Biochemist: How does a nanobody grip a surface where greasy side chains lie among charged ones, covering the former without leaving the latter unpaired? That is the problem on this FabA-like protein from Rhodococcus.

The target is MSAATPVATAIVIRPDADGAFEGSMVVDPDDPIFAGHYPGFPIYPGVCLAEVAHRVALTALGRPDIRLAEIESSRFLYPIAPGDRLLISGKAIGMRCAVDIHVAHQPQPVRAARVRLSFRSEDE

The starting nanobody is EVKLVESGGGLVQPGGSLRLSCAASGSLSGVSVTGWYRQTPGKQRDLVADIFGERDPKYGDSVKGRFTISRDNTKNTVYLQMNSLKPEDTAVYYCYGYRFGTKAYWGQGTQVTVSS

In silico complex, binder last:
């Protein structure tokens, strides 16, 4: 069974200053990935978080003819459950992007992932 | 620093309505997520609703369809419209805000009591 791709329409991204951005996504509690990952203890997979970071970075860079060159680093620090709100921030500089993902939690959001990505132009 | 002050709590009969307000002492334009949690004695705080910016709300399962969160950045206020109230909605309601790179902000709480 292939991994499900996060629904892009659920990701809201707002630019800030100097290539910074903020975003949010609510993890679909009915995502079929949870049946297999893991029965009795559903956790949103790290590969899905990397894909969220990838899609957010593409949107933040805003260039139509680029593709991912490398995931330079990724760290997965806290489990994400069905229905959790992801709080996404990051910064794009040139063809590189750093993405930080927190899960909304009490008493405060908890860092769940950090992903650094680089991109290349298809026509260069 | 943002300070959050709740108002609008009180006693209401089952089936009734209340509107909670959360006034911020500073600008909400930089506060990415705002919302409401509630707490009954001896339990942890449960999410009631939150909203990213002004247009991306999320609701707890027990209040979906009955409660509506909204946010007005020009008034620096977050609202919770609570309809079709039930005794199970009795709790202290806390306003919550989060700005990226800082800690979360919490209000002092307002009591809502639903009783016949």

Structural biologist: The structures are predicted, and every effect comes from comparing modelled interfaces, with nothing measured. Numbering runs sequentially along each chain, without an antibody scheme. The site spans several target strands and a loop around Q106.

Biochemist: What does the binder make of S32N+F100Y, in CDR1 and CDR3?

Structural biologist: It is far less likely to bind, by the model. S32 hydrogen-bonds to target E22, and F100 lies against target E22, L87, I88 and S89. The variant has no reliable placement. Either the longer amide or the added hydroxyl may fit badly.

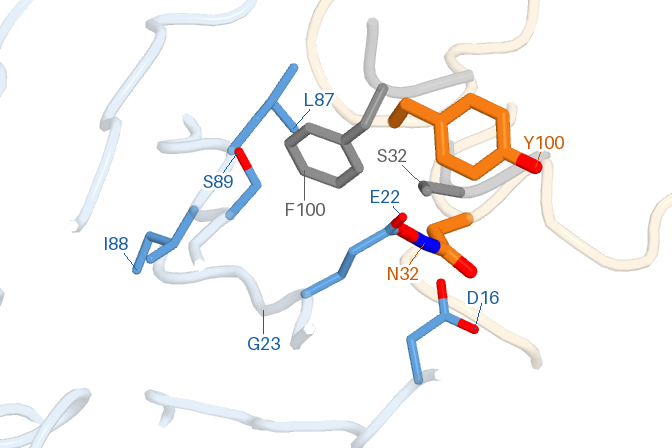
S32N+F100Y near target E22, L87 and S89, with old side chains gray, new ones orange and target residues blue. Each close-up shows one of several predicted models, with close polar atoms joined by dashes; the text follows the consensus of the predictions, so the two can differ.

Biochemist: And V33F+G53P, in CDR1 and CDR2?

Structural biologist: A large predicted loss. V33 rests on target R85 and L87, while G53 grazes target R14. No convincing complex remains, perhaps because the ring crowds its neighbors or proline restricts the loop.

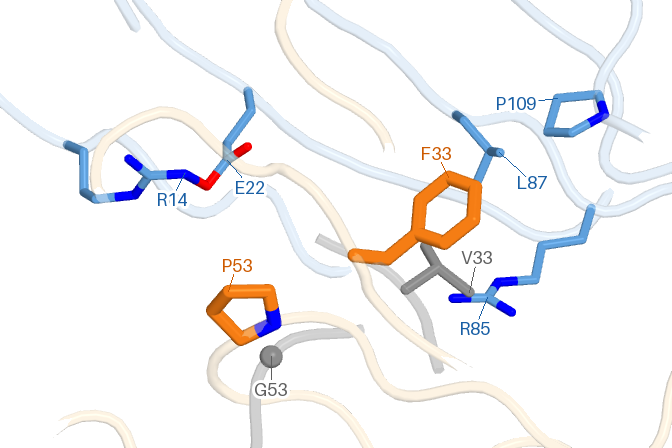
V33F+G53P with target R14, R85 and L87.

Biochemist: What about E54G+K58H, both in CDR2?

Structural biologist: It scores far below the baseline, with no dependable binding mode. E54 only brushes target R14, but K58 contacts target V26 and R85 and hydrogen-bonds to the G83 backbone. Histidine's shorter reach could matter, as could glycine's flexibility.

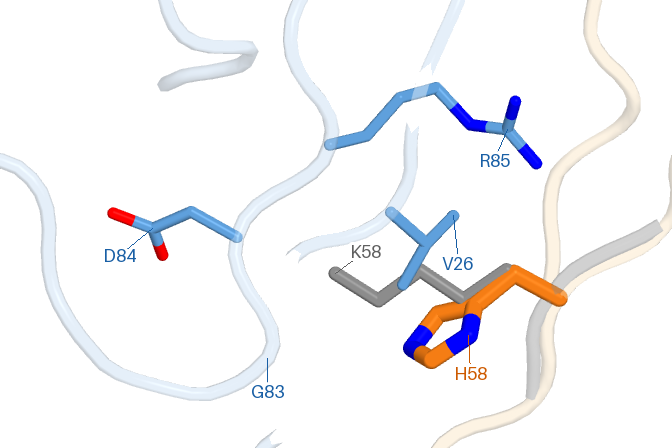
K58H, overlaid on the baseline pose, with target V26, G83 and R85.

Biochemist: Suppose CDR2 takes P57E+K58E.

Structural biologist: Predicted affinity is much lower, and the model cannot settle on an arrangement. P57 hardly meets target R85. Glutamate at 58 cannot donate lysine's hydrogen bond to the target G83 carbonyl, a plausible cost.

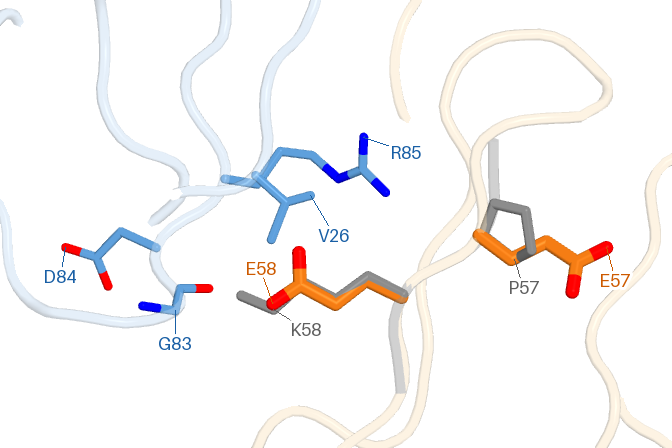
P57E+K58E, overlaid on the baseline pose, with target G83, D84 and R85.

Biochemist: How does P57T+G101K fare, in CDR2 and CDR3?

Structural biologist: A predicted gain, making it the baseline. T57 skims target R85 as proline did, and position 101 has no lasting contact before or after. Binder A104 gains a backbone hydrogen bond to target Q108, while K58 stops leaning on R85. These contacts don't readily explain the gain.

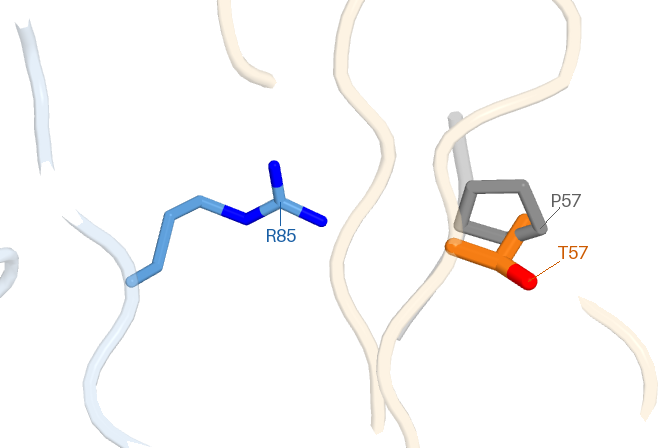
P57T beside target R85.

Biochemist: From there, E54G+K58Y?

Structural biologist: It scores far below the baseline and cannot be placed reliably. E54 has no stable partner, whereas K58 touches target V26 and bonds to the G83 backbone. A rigid ring may substitute poorly, though E54G again clouds the attribution.

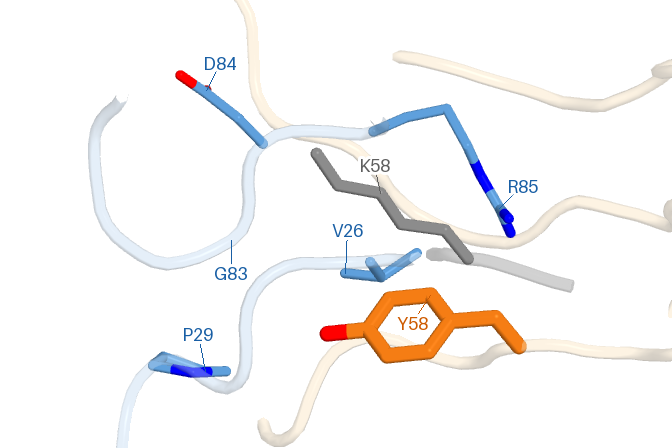
K58Y near target V26, G83 and R85.

Biochemist: What happens with D50N+A104V, in CDR2 and CDR3?

Structural biologist: The pair is predicted to diminish binding sharply, leaving the complex uncertain. D50 forms a salt bridge with target R85, which neutral asparagine cannot. Binder A104 nestles against target Q108 with a backbone hydrogen bond, where branched valine might be cramped.

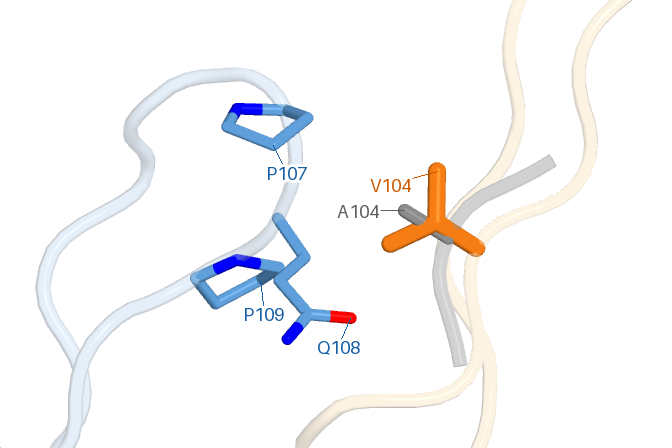
A104V with target P107, Q108 and P109.

Biochemist: And S32A+D50Q?

Structural biologist: Another large predicted loss, without a credible docking. Alanine lacks the hydroxyl that serine offers target E22, and glutamine lacks the charge that pairs with target R85. Either omission could be responsible.

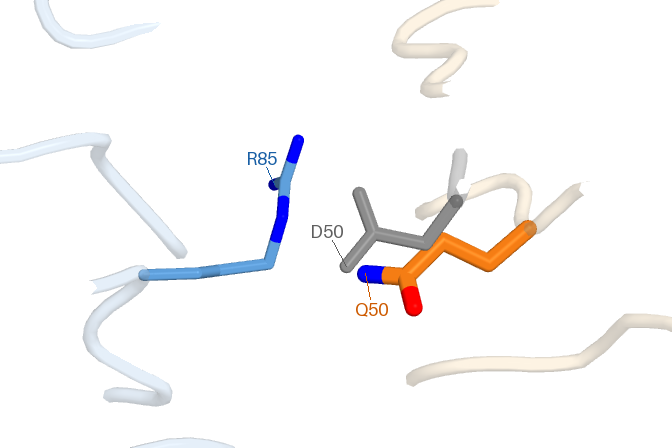
D50Q beside target R85.

Biochemist: How about F52D+K58D, both in CDR2?

Structural biologist: The variant is much less likely to bind, by the model, and its orientation is unresolved. F52 covers target V12, R14, G23 and S24, while K58 reaches V26 and G83. Short carboxylates presumably replace neither the nonpolar cover nor the hydrogen-bond donor.

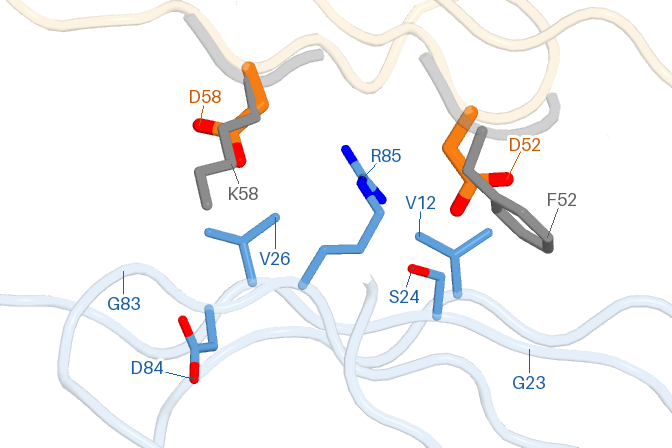
F52D+K58D, overlaid on the baseline pose, with target V12, S24, V26 and G83.

Biochemist: What does T57P+K58H do?

Structural biologist: Predicted affinity is lower. The restored proline still grazes target R85, and H58 keeps lysine's contact with target V26 and its bond to the G83 backbone. The contacts leave the drop unexplained, but histidine can fit here, so it may not account alone for the collapse of E54G+K58H.

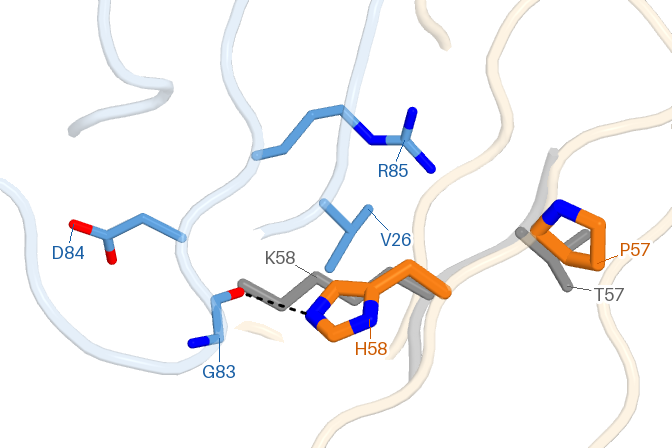
T57P+K58H with target V26, G83 and R85.

Biochemist: And F52Y+Y98H, in CDR2 and CDR3?

Structural biologist: It scores below the baseline. Y52 keeps target V12, G23 and S24, gives up R14 and hydrogen-bonds to E22. H98 only skims target L87 and P109, which tyrosine lay against. Binder K101 picks up target S89, D100 and H102, but binder R45, A104 and W106 lose hydrogen bonds to the target's Q106–Q108 stretch. The new contacts seemingly cannot offset a looser hold on that loop.

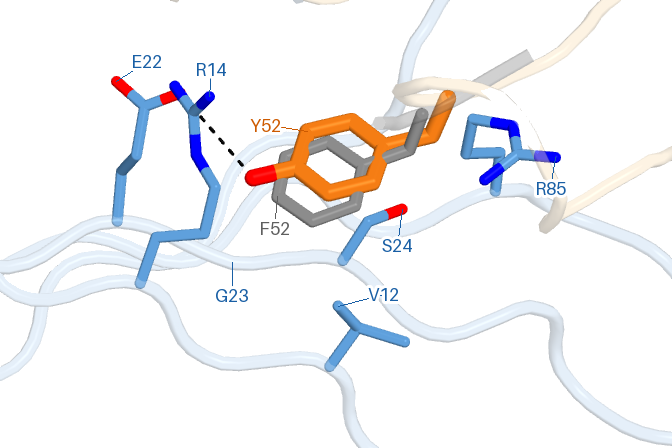
F52Y with target V12, R14, E22 and S24.

Biochemist: What about K58R+K103G, in CDR2 and CDR3?

Structural biologist: Predicted affinity is higher, and both edits carry forward. R58 keeps target V26 and the G83 hydrogen bond and adds contact with R85, despite their like charges. G103 brushes target Q108 as lysine did. Binder K101 gains a salt bridge to target D16, while binder R45 loses its backbone bond to Q106. Arginine's broad, flat tip may help, but neither edit is isolated.

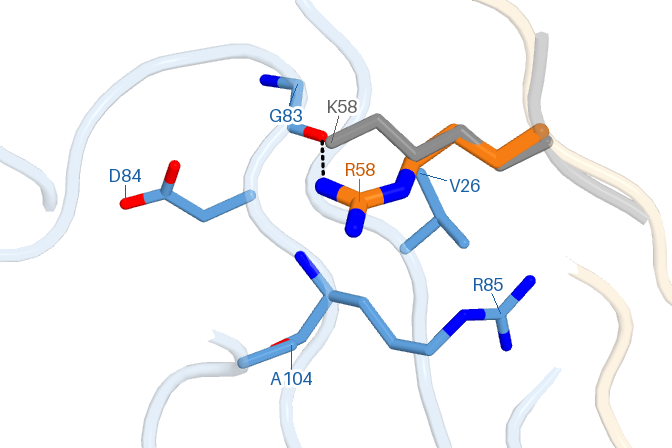
K58R with target V26, G83 and R85.

Biochemist: On that baseline, D50N+G53T?

Structural biologist: A large predicted loss, with no trustworthy complex. The charge pairing with target R85 goes again. G53, at the fringe of target R14, also gains a branched side chain that might strain the loop.

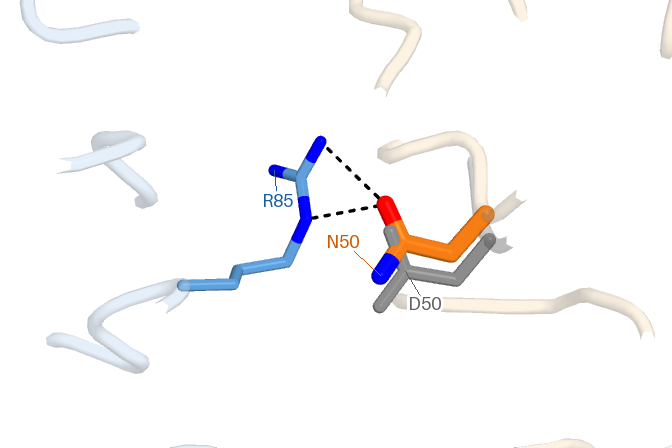
D50N beside target R85.

Biochemist: And D50G+Y98V?

Structural biologist: It scores far below the baseline, and its placement is unclear. Glycine removes the side chain that pairs with target R85, and valine probably cannot span target L87 and P109 as tyrosine does.

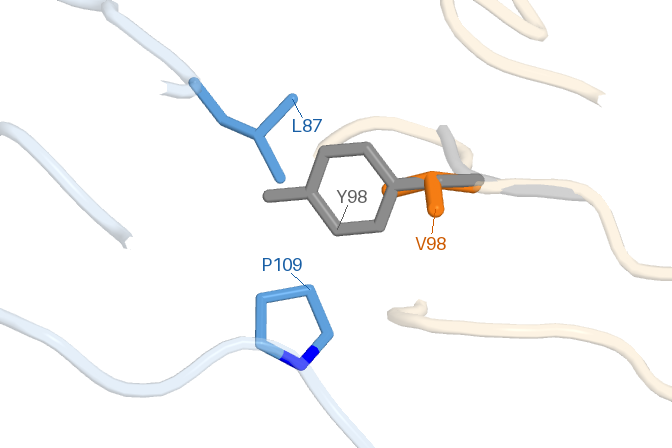
Y98V, overlaid on the baseline pose, with target L87 and P109.

Biochemist: What of D50E+F100Y?

Structural biologist: Predicted affinity is far lower, with no settled orientation. Glutamate keeps the charge, but its extra length may misalign the bridge to target R85. Alternatively, tyrosine's hydroxyl may not suit F100's seat on target L87, I88 and S89, which would also fit the S32N+F100Y result.

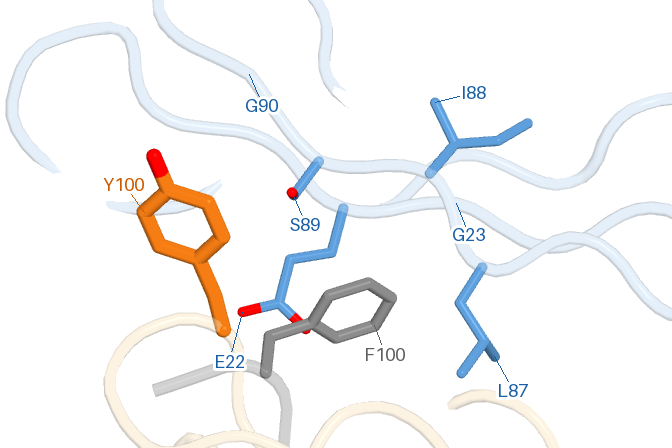
F100Y with target E22, L87, I88 and S89.

Biochemist: How does F52H+D56T do, in CDR2?

Structural biologist: It is predicted to diminish binding greatly, and no clear complex emerges. Histidine is a smaller, more polar cover for target V12, G23 and S24. D56 holds target R85 through a backbone hydrogen bond and a salt bridge, and threonine cannot supply the charge. Both changes could contribute.

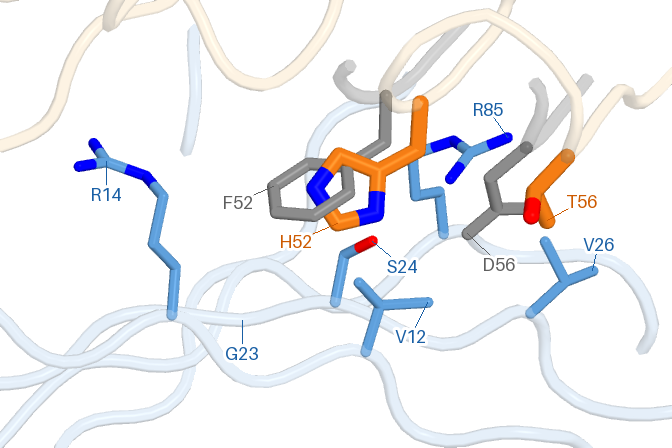
F52H+D56T with target V12, S24 and R85.

Biochemist: And V33L+R99S, in CDR1 and CDR3?

Structural biologist: This pair is predicted to boost binding and becomes the baseline. V33 touches only target R85 by now, whereas L33 also reaches L87. Position 99 has no steady partner either way. Binder F52 also meets L87, binder Q44 hydrogen-bonds to target Q106, and binder A104 trades its backbone bond to Q108 for packing. Leucine plausibly fills space that phenylalanine would overcrowd, though R99S may contribute.

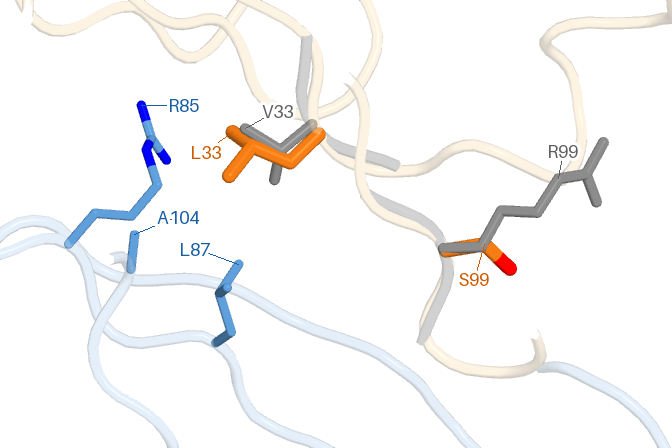
V33L+R99S with target R85 and L87.

Biochemist: Which design is best overall?

Structural biologist: That one, carrying V33L+P57T+K58R+R99S+G101K+K103G. It scores far above the start, with a confidently predicted interface.

Its sequence is EVKLVESGGGLVQPGGSLRLSCAASGSLSGVSLTGWYRQTPGKQRDLVADIFGERDTRYGDSVKGRFTISRDNTKNTVYLQMNSLKPEDTAVYYCYGYSFKTGAYWGQGTQVTVSS

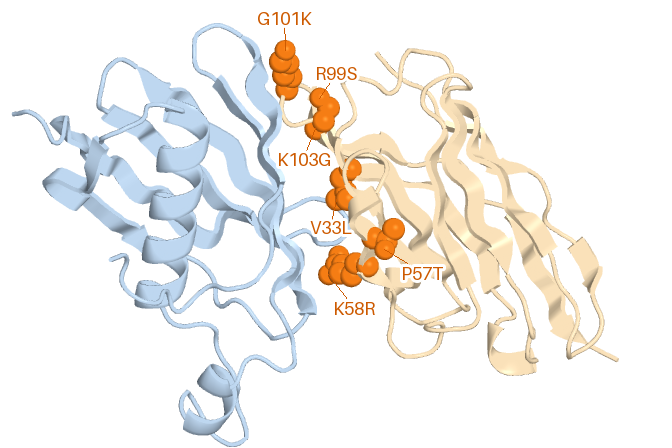
The final complex, with the target pale blue, the binder pale orange and side chains differing from the start as orange spheres.

Biochemist: So what does this target want from a binder?

Structural biologist: The predictions favor aspartates at binder 50 and 56 around target R85, and a long hydrogen-bond donor, such as arginine, at 58 for the G83 backbone. They favor nonpolar cover of target L87 and its surroundings by L33, F52, Y98 and F100. At the edges, binder S32 pairs with target E22 and K101 with D16, while the small A104 and framework Y37, Q44, R45 and W106 hold the target's Q106 loop.

They disfavor replacing either aspartate, putting acids at 58, making those aromatics smaller or more polar, and giving up glycine at 53. Since every edit comes with a partner, these preferences remain inferences.